# Nanobody design against DivK

The target is the polar-differentiation response regulator DivK from *Rubripirellula*; the sequence used may represent just one domain of the protein.

Target sequence: MNLLLIDDNSDKFTPQFDSPDFSTVPESAIATLIALDECEEQQLHTHGAHRLAEYPVDRPWVLCIDDDAEFLHGLKLKLQQRGYDVVRAHEGEEGYKFAFKFNPVMILLDLHMPHTTGEEVLAQLRQHPDTSRIPVVIMTGLNEHGLELRMHSLGAHQVFRKPVPLDALADAVDHYLNNA

Starting nanobody (VHH): QVQLVESGGGLVQAGGSLRLSCAASGNFSSKYRMGWYRQTPGSQRELVATITRPGPGHAGNTNYVDSVKGRFTISGDNAKNTVYLQMSSLKPEDTAVYYCNLDALLIDEPEIYDYWGQGTQVTVSS

Structure prediction before any mutation:
Amino acid sequence: MNLLLIDDNSDKFTPQFDSPDFSTVPESAIATLIALDECEEQQLHTHGAHRLAEYPVDRPWVLCIDDDAEFLHGLKLKLQQRGYDVVRAHEGEEGYKFAFKFNPVMILLDLHMPHTTGEEVLAQLRQHPDTSRIPVVIMTGLNEHGLELRMHSLGAHQVFRKPVPLDALADAVDHYLNNA
Amino acid sequence: QVQLVESGGGLVQAGGSLRLSCAASGNFSSKYRMGWYRQTPGSQRELVATITRPGPGHAGNTNYVDSVKGRFTISGDNAKNTVYLQMSSLKPEDTAVYYCNLDALLIDEPEIYDYWGQGTQVTVSS
């Protein structure tokens, strides 16, 4: 990425993280993350309560890829009510980039988008080891015979036909992430 | 208002080790990826290693340029907002300015903003 490598101006800033090996993280590792958060609160308690207020709550996040901004707005609100952070992408290439770089817990993907179709995005996600296991749910207005079987064969977890109730999409997210 | 503080650079003999640290502060999203790039005079910055911030229900992913695989290890500490680059078996070819990078994904306006440190010199003598 030559522009990123050359973009060396005075308004750039830089970041943080923890590196446990989460590639095989079971549900018990979520309890470990909660325990680490509680430990950080105790440390802040001894050093000052102001730092606790600045630490962001870390929530599982869902990527929603669809060119319909009003639909995505309603979907975001519904998923936020269920306790998820939501990132919206309005184009397929943008959505793939967000998934690849930032690794969402799940993707809701529209098939009919300009430039890069949802089917192309699904294929790209399945080809790269960093994104190949992310659960994908399809949302589509397409009325093709055999579409559901084709999408499942390409690695989709479920296919919804639009119009779809937002609760049904949110229930699917809950099912694939929390149904233990 | 995001700041990166790099440390751990210096002069080392070939075959030696160094550990770079980059601590970040400021107001930014928890959806981010950090990494290290390096640059020699007259060349473009080159990726060295990246790590995606792990979160609830998913693991972070690491990536390395081929020339450092097996010798360098990237890791992080979410509690300290810090990334580390453990460099071992250093070669004179590893001599460069090493820059810490953060890509952050903003939720309300889904865009990527990237931030850079000021760089730390690593010099590997033969």
């Amino acid at each position: 990425m030559n522009l990123l490598l050359i973009d060396d101006n005075s308004d750039k800033f830089t970041p943080q993280f923890d590196s446990p090996d989460f590639s095989t993280v079971p549900e018990s590792a979520i309890a470990t993350l909660i325990a680490l958060d509680e430990c950080e609160e105790q440390q802040l308690h001894t050093h000052g309560a102001h730092r606790l207020a600045e630490y962001p709550v870390d929530r599982p996040w869902v990527l929603c890829i669809d060119d319909d901004a009003e639909f995505l707005h309603g979907l975001k609100l519904k998923l936020q009510q269920r306790g998820y952070d939501v990132v919206r992408a309005h184009e397929g290439e943008e959505g793939y980039k967000f998934a690849f770089k930032f690794n969402p817990v799940m993707i809701l993907l529209d098939l009919h988008m300009p430039h890069t179709t949802g089917e192309e995005v699904l294929a790209q996600l399945r080809q790269h080891p960093d994104t190949s296991r992310i659960p994908v749910v399809i949302m589509t207005g397409l009325n093709e015979h055999g579409l559901e079987l084709r999408m499942h064969s390409l690695g989709a977890h479920q296919v919804f036909r639009k119009p779809v109730p937002l609760d049904a999409l949110a229930d699917a997210v809950d099912h694939y992430l929390n149904n233990a | 208002q995001v700041q990166l503080v790099e440390s751990g650079g210096g002069l080392v003999q070939a075959g030696g080790s160094l550990r770079l640290s980059c601590a970040a502060s400021g107001n930014f999203s928890s959806k981010y990826r950090m990494g290290w790039y390096r640059q020699t005079p007259g060349s473009q910055r080159e990726l060295v290693a990246t790590i995606t911030r792990p979160g609830p229900g998913h693991a972070g992913n690491t990536n390395y340029v081929d020339s450092v695989k097996g010798r360098f290890t990237i890791s992080g500490d979410n509690a300290k907002n810090t990334v580390y680059l453990q460099m071992s078996s250093l070669k004179p070819e590893d001599t460069a300015v090493y820059y810490c990078n953060l890509d952050a994904l903003l939720i309300d306006e889904p865009e990527i903003y990237d931030y850079w440190g000021q760089g730390t010199q690593v010099t590997v003598s033969s």

The site centres on the target's W61, V87, F98 and F102, a largely aromatic patch formed by strands and a helix. Charged target residues surround it, including acidic D58, D85 and D130 and basic K76, R88, K97 and K101. The starting nanobody covers the patch with its CDR3 loop, while CDR1 and CDR2 meet the neighbouring surface.

Numbering runs sequentially along each chain and does not follow an antibody scheme. All structures and changes in binding described here are computed, and none has been checked by measurement. Each variant is built from, and compared with, the best design so far, called the parent. Swaps always refer to the nanobody.

## N101→A

Replacing N101, at the base of CDR3, with alanine decreases predicted affinity. The asparagine has no persistent contact with the target, and the variant cannot be placed reliably, so contacts do not explain the loss. Its amide may help support the loop from within the nanobody. The parent is kept.

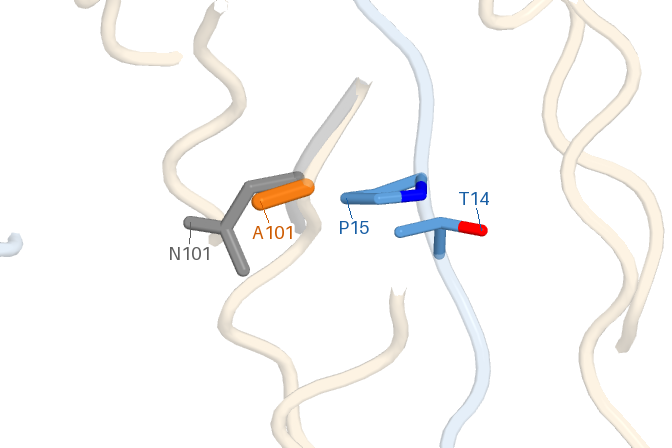
N101→A is overlaid on the parent's pose near target T14 and P15, with the old side chain gray, the new one orange and target residues blue. Here and below, any dashes link polar atoms that lie close in one sampled model; the description keeps to bonds found in a majority of the models.

## I112→F

With I112→F in CDR3, predicted affinity decreases sharply. The isoleucine rests against the target's K97, F98 and F102, whereas the phenylalanine variant has no dependable binding pose. An aromatic ring might seem a natural partner for these aromatics, but it is longer and flatter than isoleucine and probably does not fit the same space. I112 stays.

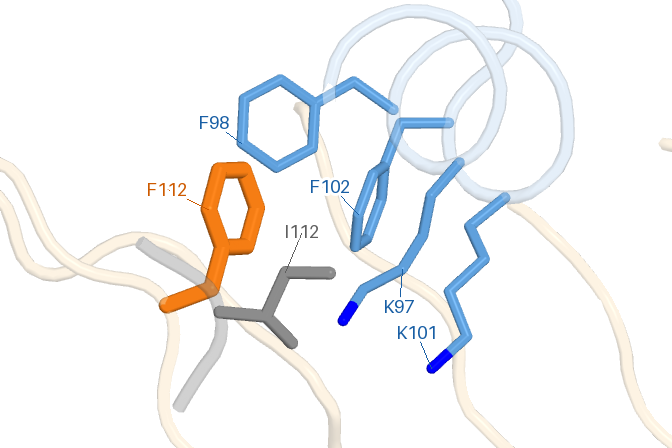
I112→F is overlaid on the parent's pose beside target K97, F98, K101 and F102.

## P54→H and D114→I

Swapping P54→H in CDR2 and D114→I in CDR3 brings a large decrease in predicted affinity. P54 only grazes the target's D58, D114 has no lasting contact, and the variant's placement is uncertain. Losing proline's backbone constraint or replacing a charge with a hydrophobic group could disturb either loop, but the effects cannot be separated. Neither swap is kept.

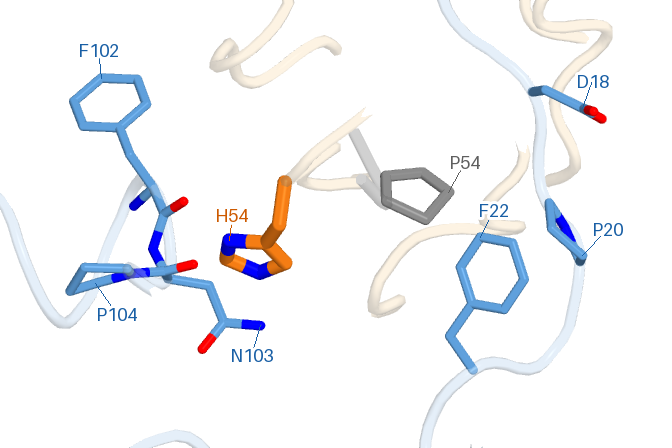
P54→H is overlaid on the parent's pose, with target residues including F102, N103 and P104.

## L102→F

Predicted affinity decreases steeply when CDR3's L102 becomes phenylalanine. The leucine makes no steady contact with DivK, yet the variant loses a well-defined pose. The cause may be internal: L102 immediately precedes the nanobody's D103, which does engage the target, and a bulkier neighbour could displace it. The parent stands.

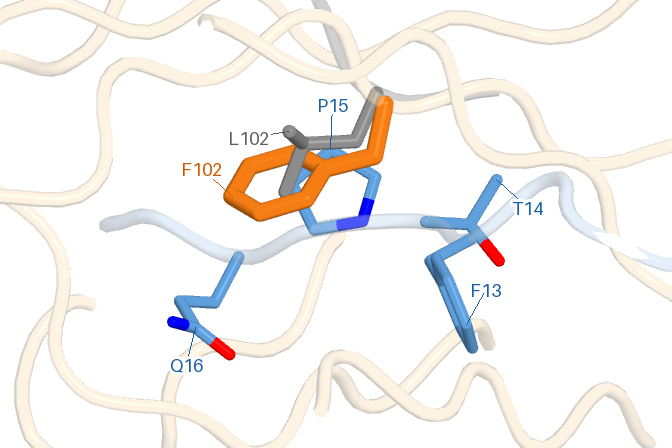
L102→F is overlaid on the parent's pose near target F13, T14, P15 and Q16.

## D103→H and D108→T

Together, the CDR3 swaps D103→H and D108→T greatly decrease predicted affinity. In the parent, D103 forms a salt bridge with the target's K101 and lies against its F102. The nanobody's D108 pairs with target K76 and makes a backbone hydrogen bond to target R88.

Neither replacement carries a negative charge, and no reliable complex emerges. Lost charge pairing is a plausible cause, though the share of each swap is unknown. Both aspartates remain.

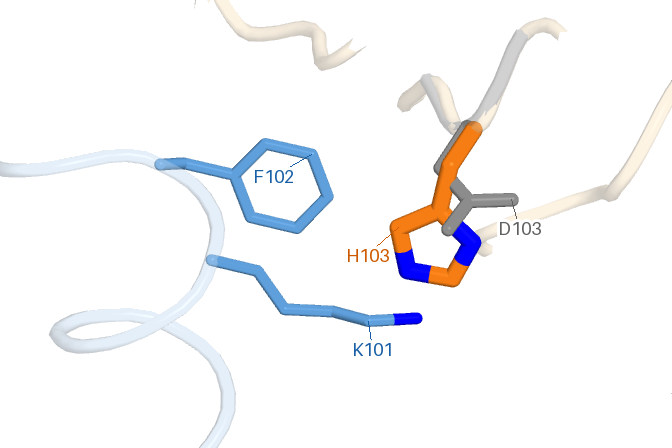
D103→H is overlaid on the parent's pose beside target K101 and F102.

## L102→H

Histidine in place of L102 also causes a large decrease in predicted affinity. Again there is no steady target contact to lose, and the variant has no trustworthy pose. Since both a polar ring and a nonpolar one fare badly, the base of CDR3 may need leucine's branched aliphatic shape. Leucine is retained.

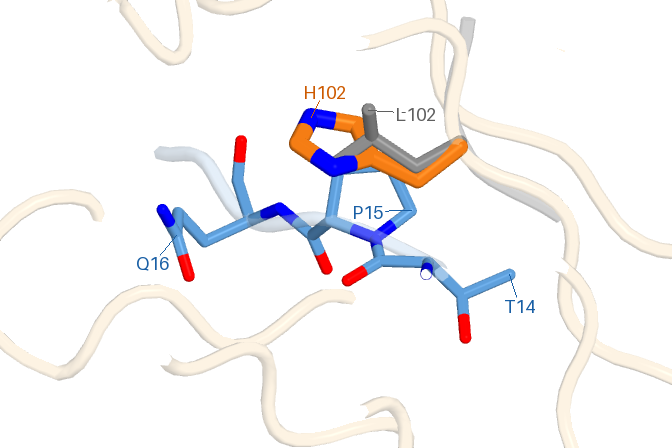
L102→H is overlaid on the parent's pose near target T14, P15 and Q16.

## S30→R

The CDR1 swap S30→R leaves predicted affinity essentially unchanged. Serine only brushes the target's D58; arginine lies against the target's Y55, and the nanobody shifts its position. This edge of the interface evidently has room for a long side chain, but a new contact need not bring a net gain. The parent keeps S30.

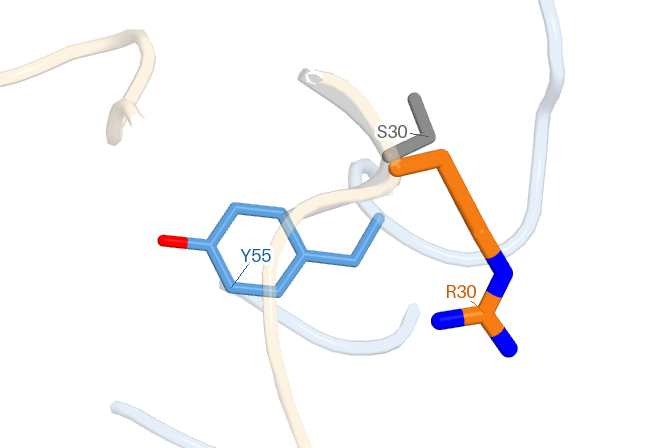
S30→R is shown beside target Y55, with the parent overlaid on the new pose.

## P56→I and L105→F

Combining P56→I in CDR2 with L105→F in CDR3 decreases predicted affinity by a wide margin. P56 normally sits against the target loop D58, R59 and P60, while L105 nestles among target W61, V87, F98 and F102. The variant cannot be positioned with confidence. Phenylalanine may crowd the hydrophobic patch, or isoleucine may alter a turn shaped by proline. Both swaps are dropped.

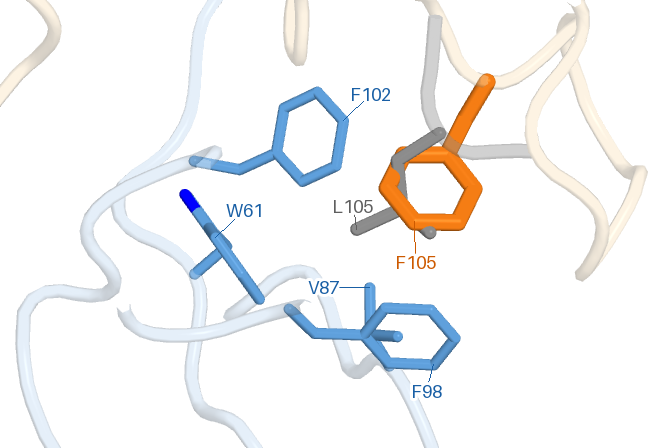
L105→F is overlaid on the parent's pose among target W61, V87, F98 and F102.

## Y32→N

Predicted affinity increases with Y32→N in CDR1. Both tyrosine and asparagine make only glancing contact with the target's F102, so local packing does not explain the gain. However, the pose shifts, and the nanobody's K31 acquires a salt bridge with target D58 alongside its existing one with target D85.

The smaller residue may let CDR1 settle where its lysine reaches both carboxylates. A swap can thus act through a neighbour. This variant becomes the parent.

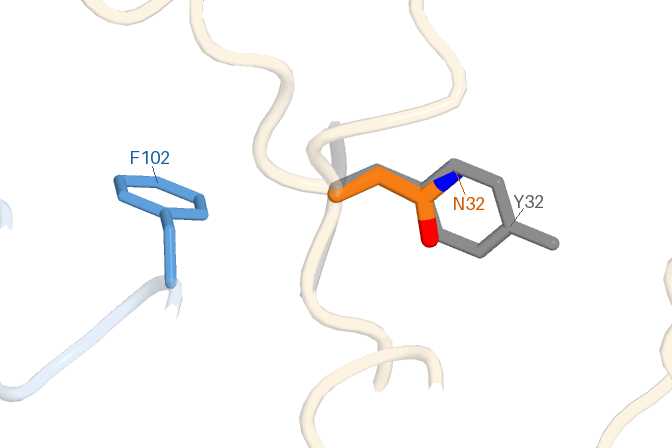
Y32→N is shown near target F102, with the previous parent overlaid on the new pose.

## K31→R

Exchanging CDR1's K31 for arginine produces a large decrease in predicted affinity. The lysine bridges the target's D58 and D85 and lies along its W61. Arginine preserves the charge, but the variant has no convincing pose. Its broad guanidinium group may not fit where lysine's compact tip reaches both aspartates, suggesting that charge alone is insufficient. K31 stays.

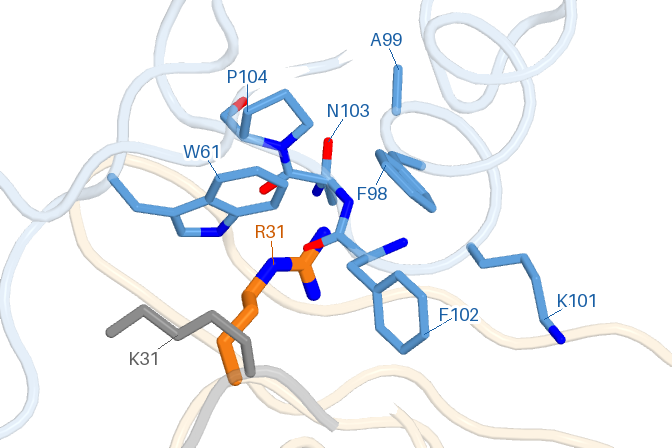
K31→R is overlaid on the parent's pose, with target residues including W61, F98 and F102.

## H58→R and L106→N

The pair H58→R in CDR2 and L106→N in CDR3 increases predicted affinity. The histidine lies against the target's N103 and hydrogen bonds to its backbone. In the variant, which adopts a different pose, arginine gives up that hydrogen bond but still touches target N103, reaches target W61 and forms a salt bridge with target D58. At the other position, leucine's faint contact with target R51 and L52 gives way to an asparagine with no steady partner.

Arginine plausibly suits the acidic, aromatic surroundings, and asparagine may be more comfortable than leucine in solvent. Neither swap is tested alone, so the credit belongs to the pair. Both pass into the new parent.

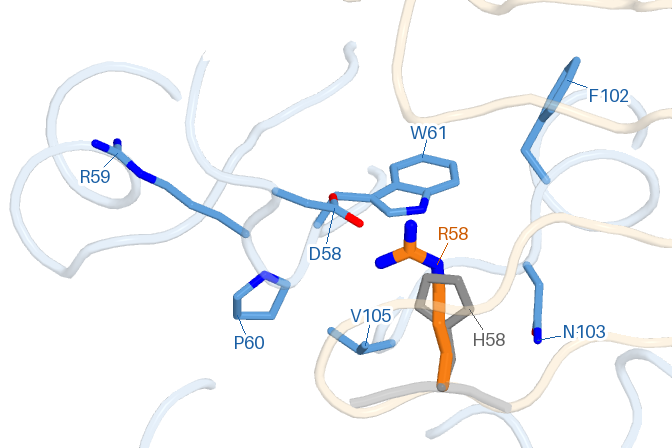
H58→R is shown with target residues including D58, W61 and N103, with the previous parent overlaid on the new pose.

## L105→V

Shortening CDR3's L105 to valine sharply decreases predicted affinity. Leucine contacts the target's W61, V87, F98 and F102, while the valine variant finds no reliable placement. Valine branches closer to the backbone and probably cannot reach as far into the patch. The earlier phenylalanine result is consistent with a narrow size preference, although that variant carried another swap. L105 remains.

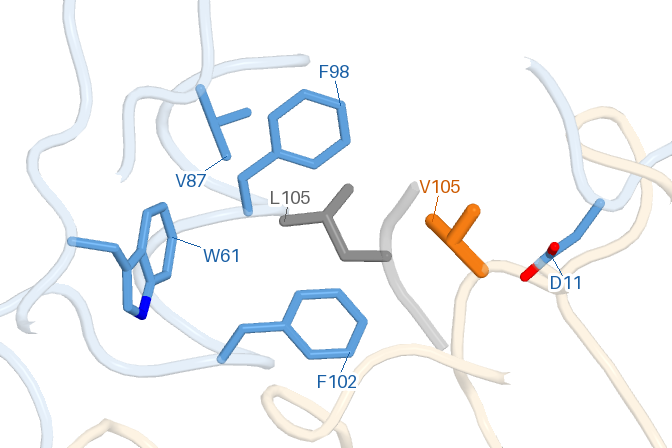
L105→V is overlaid on the parent's pose, with target residues including W61, V87, F98 and F102.

## D108→N and Y115→S

A large decrease in predicted affinity follows D108→N and Y115→S, both in CDR3. D108 provides the salt bridge to target K76 and the backbone hydrogen bond to target R88; Y115 has no persistent target contact. The variant's pose is unresolved. Asparagine keeps aspartate's shape without its charge, which again suggests a role for the salt bridge, but losing the tyrosine could also unsettle the loop. The parent is unchanged.

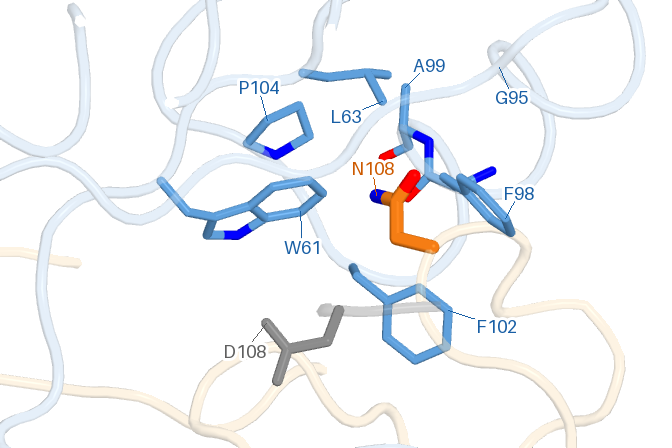
D108→N is overlaid on the parent's pose, with target residues including W61, F98 and F102.

## G57→S and P110→R

With G57→S in CDR2 and P110→R in CDR3, predicted affinity decreases greatly. G57 just skims the target's V105, and P110 rests on its F98. No dependable pose is found for the variant. Glycine and proline both shape turns, so either swap could distort a loop; arginine also brings positive charge near the target's R88. Neither is carried forward.

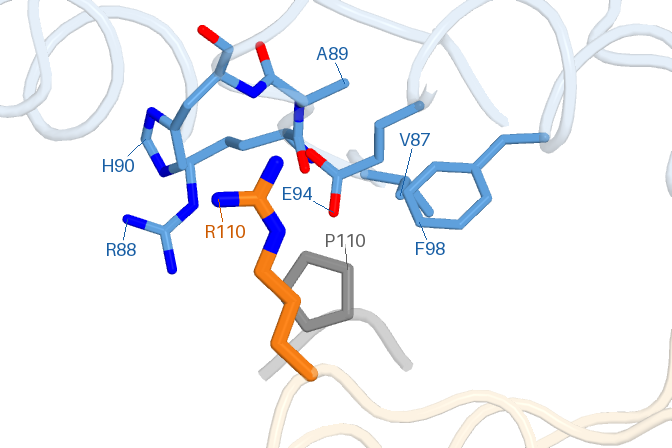
P110→R is overlaid on the parent's pose, with target residues including R88, E94 and F98.

## N106→R and I112→F

The CDR3 combination N106→R and I112→F decreases predicted affinity steeply. N106 has no steady partner, whereas I112 still lies against target K97, F98 and F102. The variant cannot be placed reliably. Because I112→F alone was very unfavorable in an earlier parent, it may account for this loss too, leaving arginine's effect unknown. The parent is kept.

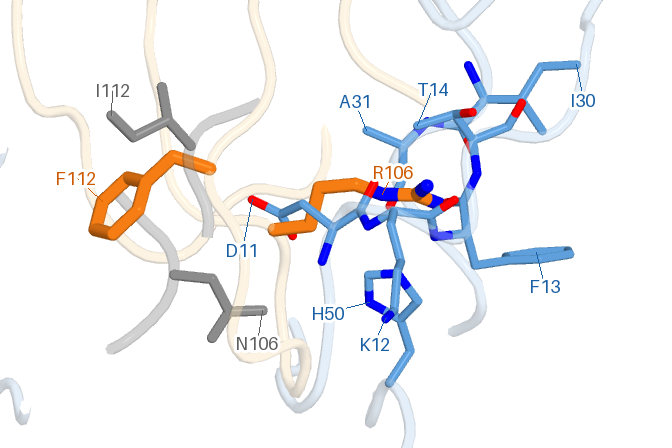
The N106→R and I112→F variant is overlaid on the parent's pose, with target residues including D11, K12, F13 and T14.

## K31→V

Valine at CDR1's K31 gives a large decrease in predicted affinity. In this parent, the lysine pairs with target D58 and D85, hydrogen bonds to the backbone of target R59 and lies against target W61. Valine's side chain can supply none of those polar interactions, and the pose becomes uncertain. Taken with the arginine result, this suggests a need for both lysine's charge and its shape. K31 is retained.

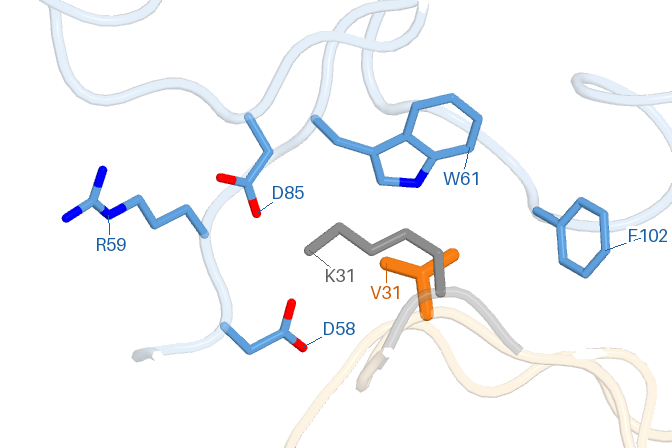
K31→V is overlaid on the parent's pose beside target D58, R59, W61, D85 and F102.

## R33→I and Y115→H

Predicted affinity decreases heavily with R33→I in CDR1 and Y115→H in CDR3. R33 lies against the target's K101 and F102, while Y115 makes no lasting contact. The variant lacks a well-supported pose. Isoleucine may be too short to replace arginine's packing, but both variants that alter Y115 fare badly, so a structural role for that tyrosine is also possible. Both swaps are discarded.

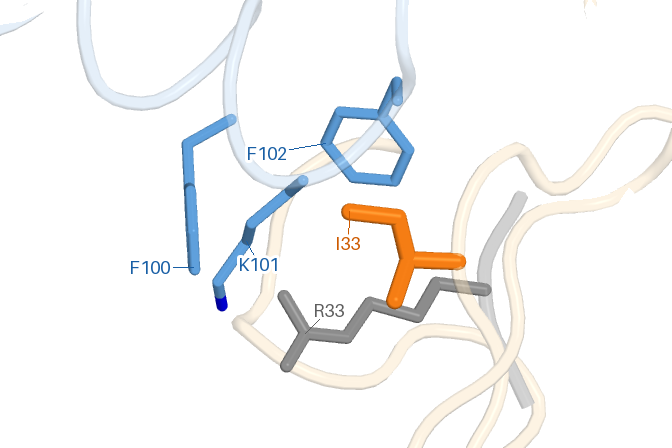
R33→I is overlaid on the parent's pose beside target F100, K101 and F102.

## The resulting design

The best design carries Y32→N, H58→R and L106→N. Its predicted affinity is far higher than that of the starting nanobody, and its interface is modelled with confidence.

Final nanobody: QVQLVESGGGLVQAGGSLRLSCAASGNFSSKNRMGWYRQTPGSQRELVATITRPGPGRAGNTNYVDSVKGRFTISGDNAKNTVYLQMSSLKPEDTAVYYCNLDALNIDEPEIYDYWGQGTQVTVSS

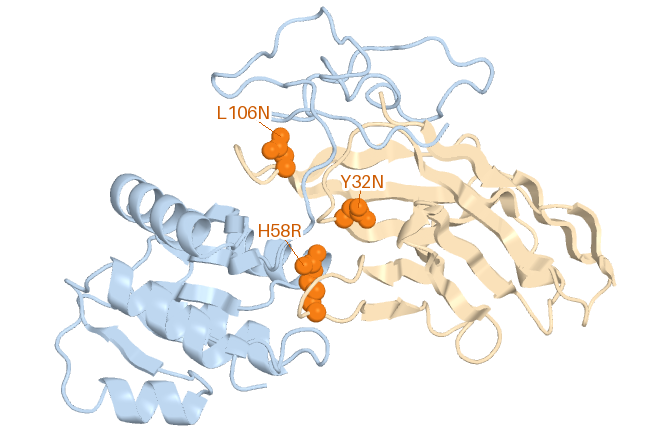
The final complex shows the target in pale blue, the nanobody in pale orange and the side chains that differ from the start as orange spheres.

## What this target wants from a binder

The predictions favor medium-sized aliphatic side chains on the aromatic patch: binder L105 against target W61, V87, F98 and F102, and binder I112 against target K97, F98 and F102. The binder's I107, P110 and R33 extend this packing, while its P56 covers the target's D58–P60 loop.

Around the patch, they favor complementary charges. Binder K31 reaches target D58 and D85, and binder R58, introduced together with N106, also pairs with target D58. Binder D103 and D108 meet target K101 and K76, respectively, although these aspartates were only changed in paired swaps. Asparagine is preferred to tyrosine at binder position 32, perhaps because it helps position K31.

The predictions argue against replacing the binder's K31, even with arginine, shortening L105 or putting a phenylalanine at position 112. They also discourage alanine at binder position 101 and rings at 102, where the original residues may support CDR3 without steadily touching DivK.